# Reshaping a nanobody interface, substitution by substitution

The target is the Activator of Hsp90 ATPase homologue 1/2-like C-terminal domain-containing protein from *Chitinophaga*.

Target sequence: MRKLFIEKAIIIDAHISDVWKVLTDPQLNKQWIQEWWPELETLEADWRPGGHVVWKLKDGQTGADGKVTIADPYTMLSFSFRINEPNTSKQEIITYKLEERDNHTYLLVTVGDYGDTPEHELCYPGAVESWDLSLPKIKALSEK

Starting nanobody, numbered sequentially along the chain: EVQLVESGGGLVQAGGSLRLSCVASGITFGSLRQAWYRQPPGNERDWVATITSSSTSYADSVKGRFTVSRDNAKNTLYLQMNSLEPEDTATYYCWDFSYQIWGQGTLVTVSS

A model of the two together, with the target as the first chain:
Amino acid sequence: MRKLFIEKAIIIDAHISDVWKVLTDPQLNKQWIQEWWPELETLEADWRPGGHVVWKLKDGQTGADGKVTIADPYTMLSFSFRINEPNTSKQEIITYKLEERDNHTYLLVTVGDYGDTPEHELCYPGAVESWDLSLPKIKALSEK
Amino acid sequence: EVQLVESGGGLVQAGGSLRLSCVASGITFGSLRQAWYRQPPGNERDWVATITSSSTSYADSVKGRFTVSRDNAKNTLYLQMNSLEPEDTATYYCWDFSYQIWGQGTLVTVSS
């Protein structure tokens, strides 16, 4: 198996704390996640190392769940994402890295590993598209 | 190797009906979660309908006019569209949530 990660960076004309809020606040993160996952009702998260993250859907079911491994406010957030569906063990690690650069916030999003199995690799193109839908929204929300 | 292929789009008069199909290969729809999205010309992709093993759900703009269904024996997802309006003009996409894979789309044009 080969390593296969999404790596996408964006410069956001907002304070690092505003970007962090868009990534972590349930009312804000819902708005950019719904660009590709309109069935999302809410994200319930405990943003501390070892905390649980649960993506709740409009039909009352859990769509995905995960666990926080790194939560360094305004700097780095890393957590797992596992789809809650029958007959799947696929899991990604989502990592956000934030850095203040001049008067902007640099955001790097890393997601993977999609190359751990051939079945998981089939998810990569769709996941890339989903992040391409989300990142412009994250920027817009942060800059309001 | 994995493909979702939509078909059934075309030109239709307002008030008419179309049935879209999405055939999957390389994966099995089964009891998993699939959805229809649409992208009107020059706009973002909007959610239309979702089907799971136990439920269906619809965007407010299509509720009562569109019906999503699935034939697991044919590994095919359907969207029955009735009472079509010019605002329904879009490219319609099939989506599988588990594998995060899109079809290539089928164009529906509704003329007044």

Every structure and binding outcome here is a computed prediction, not a measurement.

## p.Phe97Trp

Does a larger ring in CDR3, through p.Phe97Trp, help? It is predicted to diminish binding relative to the starting nanobody, our reference until something outperforms it. Neither can be placed reliably on the target, so contacts offer no explanation.

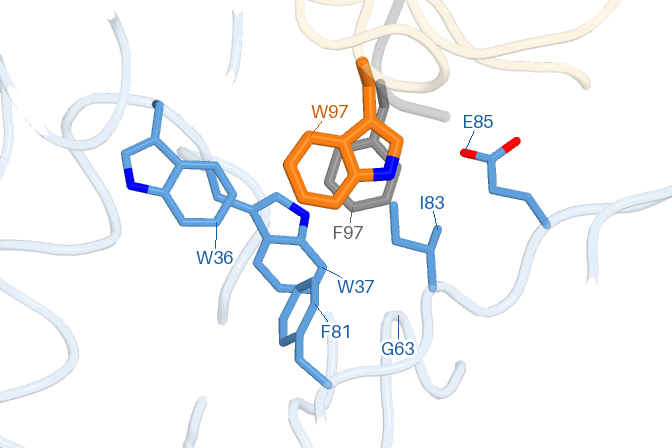
Substitution p.Phe97Trp near target Trp36, Trp37 and Ile83, with the old side chain gray, the new one orange and target residues blue. Only one of the repeated predictions is pictured each time, with dashes for its possible hydrogen bonds; the text counts only contacts that most of the models share.

## p.Tyr99Leu

What about removing a CDR3 ring with p.Tyr99Leu? Predicted binding diminishes, and the reference stays. Again there is no trustworthy complex to interpret.

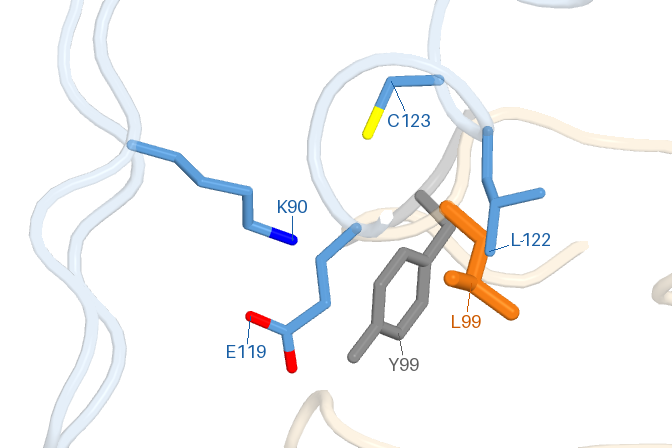
Substitution p.Tyr99Leu near target Glu119, Leu122 and Cys123.

## p.Ile27Pro, p.Leu32His and p.Gln100Arg

How do p.Ile27Pro and p.Leu32His in CDR1 fare alongside p.Gln100Arg in CDR3? Together they are predicted to boost binding greatly, and this mutant becomes the reference.

A defined complex emerges. Binder Pro27 rests against target Leu122, while binder His32 only grazes target Glu85 and Lys90. Binder Arg100 lies against the target's Trp36, Gly126 and Ala127 and hydrogen-bonds to its Ser130. No single substitution can take the credit.

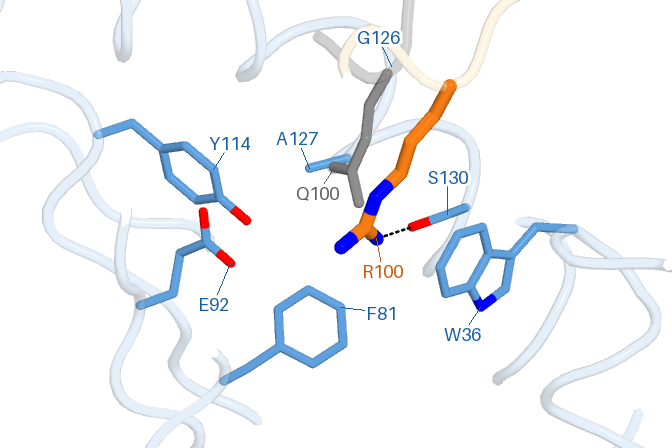
Substitution p.Gln100Arg near target Trp36, Gly126, Ala127 and Ser130.

## p.Ser31Lys

What does a long, positive side chain do in CDR1, with p.Ser31Lys? It is predicted to boost binding and is carried forward.

Serine hardly reaches target loop residues Glu85 and Pro86. Lysine packs against both and forms a salt bridge with target Glu119. The extra reach apparently outweighs a lost backbone hydrogen bond from binder Arg33 to target Glu85.

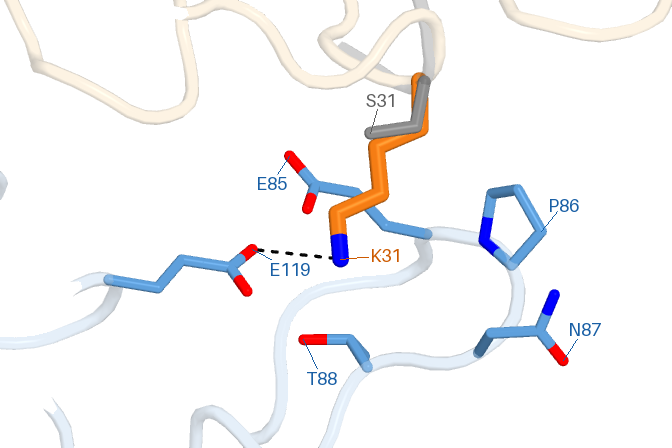
Substitution p.Ser31Lys near target Glu85, Pro86 and Glu119.

## p.Arg33Leu, p.Phe97Lys and p.Tyr99Phe

What follows from combining p.Arg33Leu, p.Phe97Lys and p.Tyr99Phe? Predicted binding diminishes sharply, and the mutant has no dependable placement.

In the reference, binder Arg33 forms salt bridges with target Glu39 and Asp59. Binder Phe97 meets target Trp36, Trp37 and Ile83, and binder Tyr99 meets target Leu122 and Cys123. Removing paired charge while adding charge at a hydrophobic patch plausibly hurts, but the effects cannot be separated.

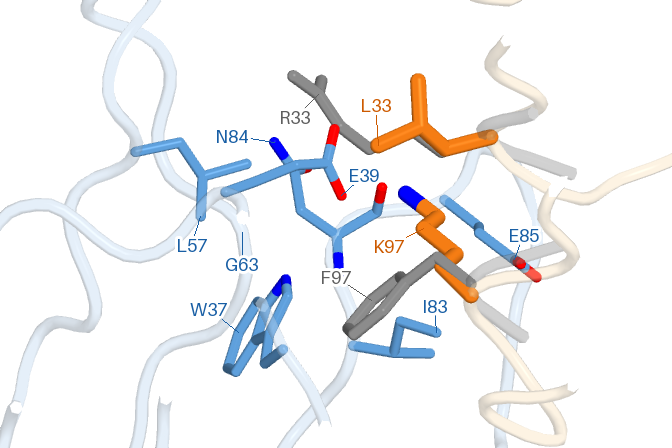
Substitutions p.Phe97Lys and p.Arg33Leu, overlaid on the reference pose, near target Trp37, Glu39 and Ile83.

## p.Lys31Ile

Does it matter if p.Lys31Ile makes this position hydrophobic? Predicted binding is essentially unchanged, and the reference keeps lysine.

Isoleucine retains contact with target Pro86 but gives up target Glu85 and the salt bridge to Glu119. That bridge therefore seems dispensable here, perhaps because nonpolar contact with the proline compensates.

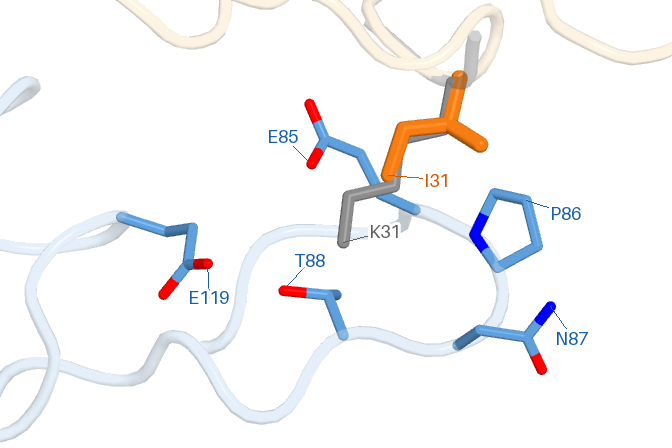
Substitution p.Lys31Ile near target Glu85, Pro86 and Glu119.

## p.Pro27Asn, p.Phe97Lys and p.Ser98Asp

How does the target receive the more polar set p.Pro27Asn, p.Phe97Lys and p.Ser98Asp? The set is predicted to diminish binding severely, leaving no credible pose.

It puts at risk the hydrophobic contacts of binder Pro27 and Phe97. It also replaces binder Ser98, which hydrogen-bonds to target Glu85, with an acid that could repel that glutamate. Any of these may contribute.

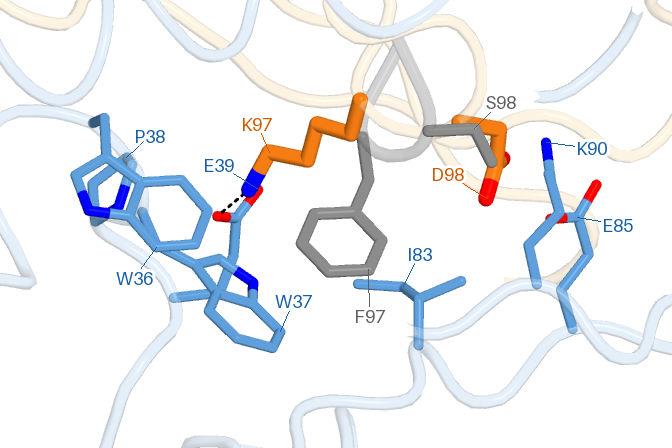
Substitutions p.Phe97Lys and p.Ser98Asp near target Trp36, Trp37, Ile83 and Glu85.

## p.Lys31Asp

And if p.Lys31Asp reverses a charge? The reversal is predicted to diminish binding, so lysine stays.

Aspartate touches target Pro86 and hydrogen-bonds to target Asn87, but loses lysine's contacts with target Glu85 and Glu119. Elsewhere, binder Arg33 regains its backbone bond, and binder Arg100 trades target Ser130 for Tyr114 as a hydrogen-bond partner. Since neutral isoleucine is tolerated, repulsion by the glutamates is a likelier cause than the missing bridge alone.

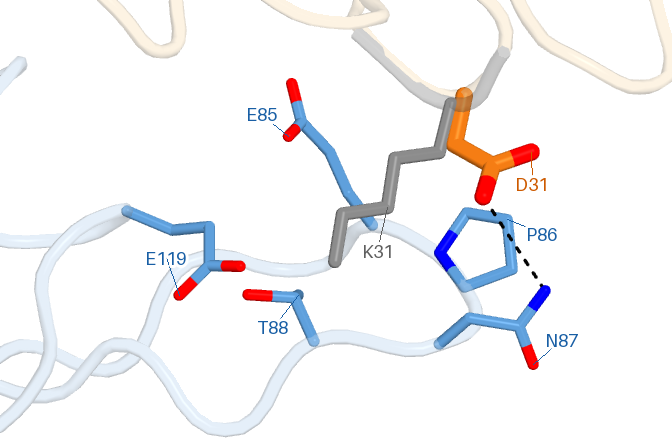
Substitution p.Lys31Asp near target Glu85, Pro86, Asn87 and Glu119.

## p.Pro27Thr

What happens when p.Pro27Thr gives the CDR1 backbone more freedom? Modelled binding diminishes greatly.

Threonine only skims target Leu122, where proline sits closely. Binder Glu1 also leaves target Pro125, and binder Lys31 loses its salt bridge, although binder His32 gains contact with target Glu85. Such scattered changes suggest that proline helps shape the whole loop.

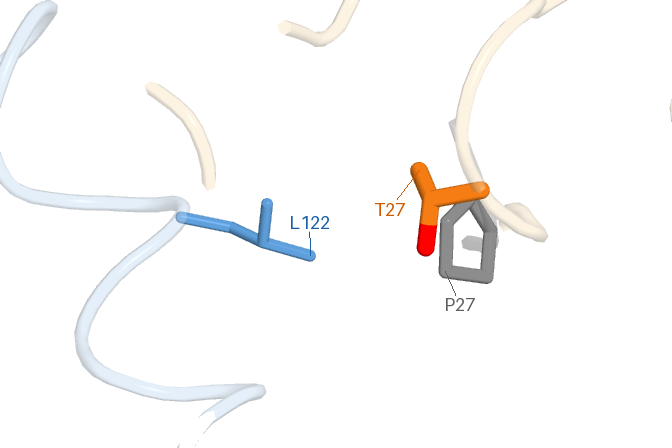
Substitution p.Pro27Thr near target Leu122.

## p.Phe97Leu

How does a smaller hydrophobic side chain, from p.Phe97Leu, compare? It is predicted to boost binding, making this mutant the reference.

Leucine meets the same target residues as phenylalanine, Trp36, Trp37 and Ile83, while binder Arg100 loses its hydrogen bond to target Ser130. The contacts do not explain the gain, though a branched chain may fit more comfortably than a flat ring.

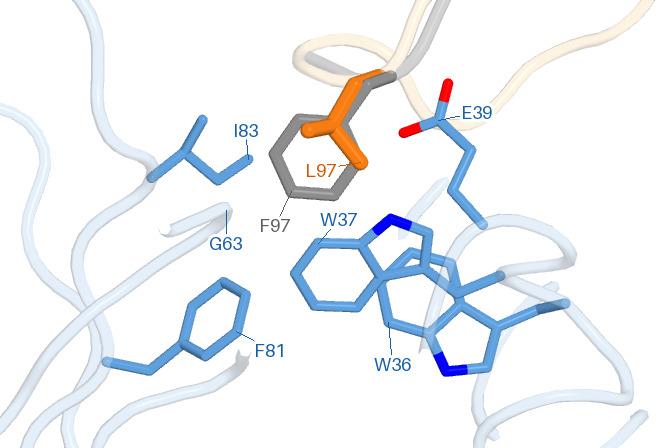
Substitution p.Phe97Leu near target Trp36, Trp37 and Ile83.

## p.Lys31Ile, p.His32Ile and p.Leu97Phe

What if p.Lys31Ile and p.His32Ile accompany the reversion p.Leu97Phe? The trio is predicted to diminish binding substantially.

Binder Ile32 gains target Glu85 and Thr88, but binder Ile31 now has no lasting partner, and binder Arg33 stops packing against target Glu39 and Leu57. The restored phenylalanine keeps leucine's partners but is already known to be less favored. A substitution tolerated alone, like p.Lys31Ile, may behave differently once its neighbor changes.

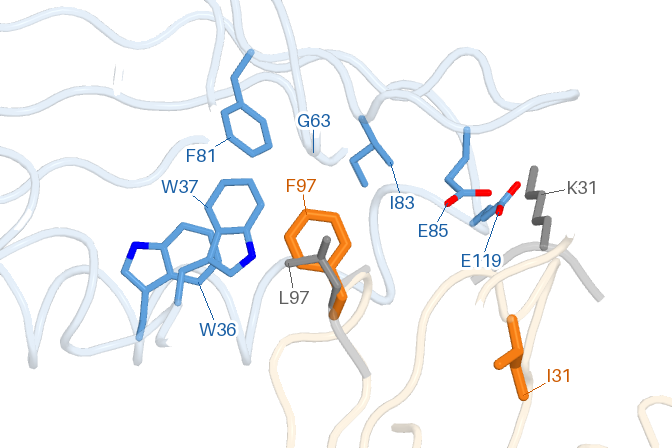
Substitutions p.Leu97Phe and p.Lys31Ile near target Trp36, Trp37, Glu85 and Glu119.

## p.Leu97Lys

What does p.Leu97Lys do on its own? It diminishes predicted binding, and leucine remains.

Lysine still lies against target Trp37 and Ile83 and adds a hydrogen bond to the backbone of target Gly63, but loses target Trp36. Its carbon chain seems to mimic leucine in part, while its charged tip is probably costly to shield from water.

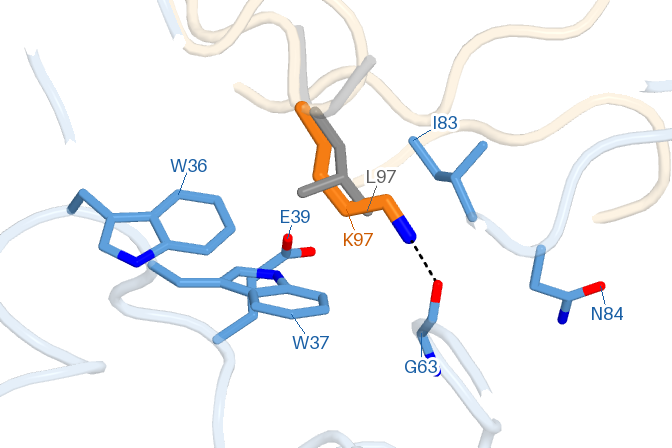
Substitution p.Leu97Lys near target Trp36, Trp37, Gly63 and Ile83.

## p.Arg100Gly

What comes of removing a side chain altogether with p.Arg100Gly? This is predicted to diminish binding steeply.

In the current reference, binder Arg100 spans target Trp36, Gly126 and Ala127 and forms a salt bridge with target Glu92. Glycine merely brushes target Gly126 and Ser130. Binder Trp95 and Leu97 also lose target Trp36, suggesting that arginine anchors the surrounding CDR3.

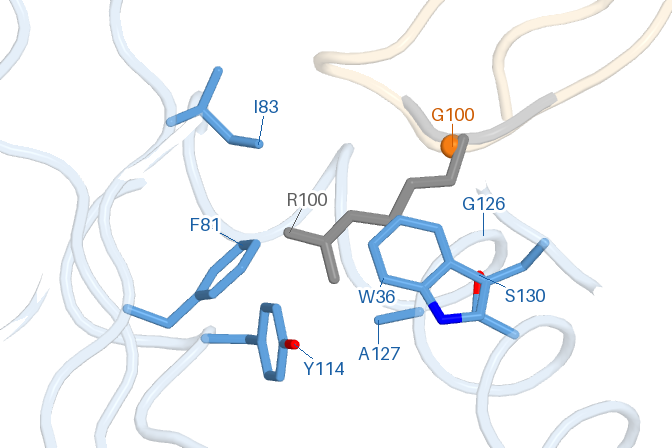
Substitution p.Arg100Gly near target Trp36, Gly126, Ala127 and Ser130.

## p.Pro27Ala, p.Leu97Asp and p.Ser98Ile

Where do p.Pro27Ala, p.Leu97Asp and p.Ser98Ile take the design? Computed binding is greatly diminished.

Alanine scarcely reaches proline's partner, target Leu122. Aspartate hydrogen-bonds to target Trp37 but abandons target Trp36 and Ile83 and sits near the like charge of target Glu39. Isoleucine replaces serine's hydrogen bond with packing against target Ile83 and Glu85. All three could share the cost.

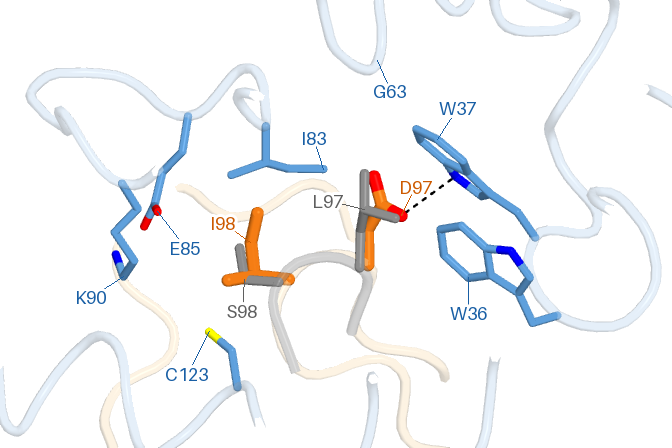
Substitutions p.Leu97Asp and p.Ser98Ile near target Trp37, Ile83 and Glu85.

## p.Pro27Phe

Does an aromatic ring suit CDR1, as in p.Pro27Phe? The substitution is predicted to diminish binding heavily.

Despite its size, phenylalanine makes no sustained contact with target Leu122. Binder Glu1, Phe29 and Lys31 lose their packing against target Pro125, Glu119 and Glu85, respectively. As with threonine, the missing ingredient seems to be proline's backbone constraint.

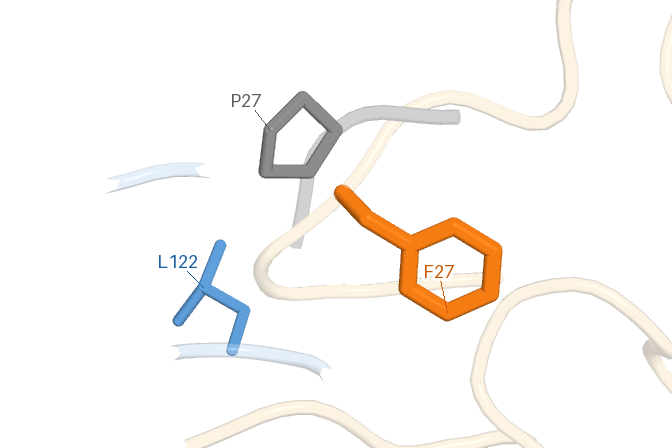
Substitution p.Pro27Phe near target Leu122.

## p.Arg33Ser, p.Leu97Arg and p.Ser98Arg

What if p.Arg33Ser, p.Leu97Arg and p.Ser98Arg shift positive charge from CDR1 to CDR3? Predicted binding diminishes drastically.

New salt bridges do form, from binder Arg97 to target Glu39 and Glu85 and from binder Arg98 to target Glu119. Yet the bridges of binder Arg33 vanish, as does leucine's contact with target Trp36. New charge pairs apparently cannot make up for the arrangement they displace.

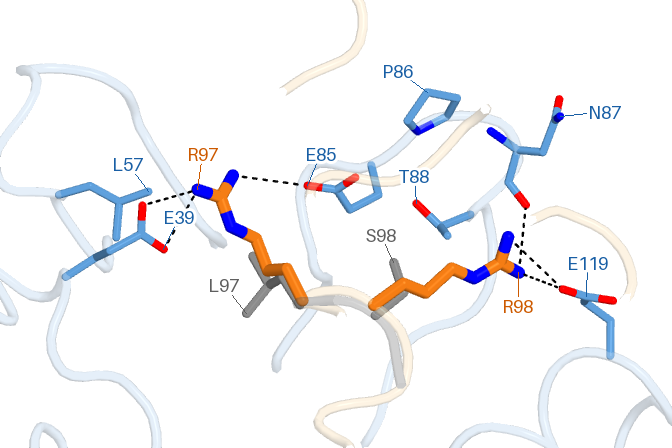
Substitutions p.Leu97Arg and p.Ser98Arg near target Glu39, Glu85 and Glu119.

## p.Phe29Tyr

What difference does one hydroxyl make, in p.Phe29Tyr? It is predicted to diminish binding, so the reference stands.

Phenylalanine rests against target Glu119, whereas tyrosine makes only glancing contact. Binder Lys31 also loses its bridge to that residue and its packing against target Glu85, so the hydroxyl may nudge CDR1 out of position.

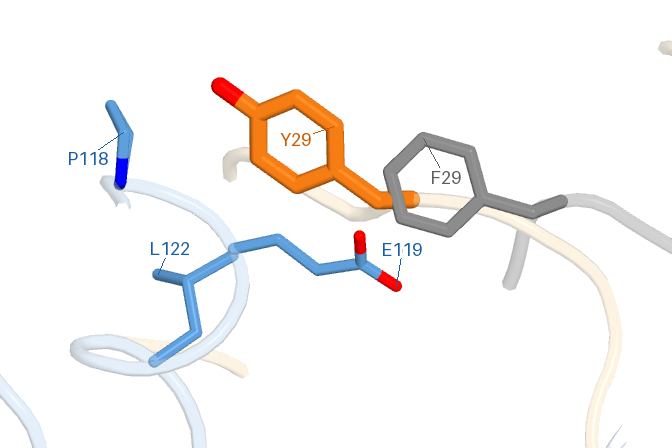
Substitution p.Phe29Tyr near target Pro118, Glu119 and Leu122, with the reference overlaid on the mutant's pose.

## The final design and what the predictions favor

The best design carries p.Ile27Pro, p.Ser31Lys, p.Leu32His, p.Phe97Leu and p.Gln100Arg. Together they are predicted to boost binding greatly over the start, with a confidently modelled interface.

Final sequence: EVQLVESGGGLVQAGGSLRLSCVASGPTFGKHRQAWYRQPPGNERDWVATITSSSTSYADSVKGRFTVSRDNAKNTLYLQMNSLEPEDTATYYCWDLSYRIWGQGTLVTVSS

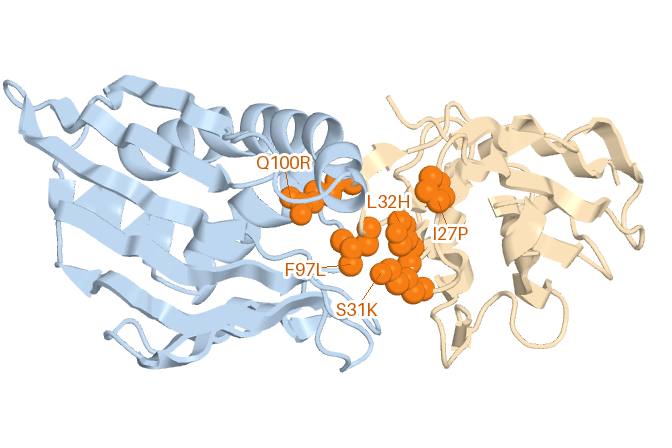
The whole final complex, with the target pale blue, the binder pale orange and side chains that differ from the start as orange spheres.

So what does this target want from a binder? In CDR3, the predictions favor a medium-sized hydrophobic residue, Leu97, against target Trp36, Trp37 and Ile83. They also favor a long, positive Arg100 that combines packing with a bridge to target Glu92. Between them, binder Ser98 hydrogen-bonds to target Glu85, and binder Tyr99 covers target Leu122 and Cys123.

In CDR1, they favor rigid Pro27 beside target Leu122 and the nonpolar ring of Phe29 beside target Glu119. Binder position 31 accepts lysine or, at least alongside Phe97, isoleucine against target Pro86. Binder Arg33 pairs with target Glu39 and Asp59 and looks worth keeping, though no mutant changes it alone. Framework residues add support, including binder Tyr37 and Trp102 against target Pro38.

The predictions argue against replacing the binder's Pro27, stripping away its Arg100 side chain, or introducing tyrosine at 29, an acid at 31 or a charge at 97. Although the site has many acidic residues, positive charge appears to pay only where it preserves the hydrophobic packing.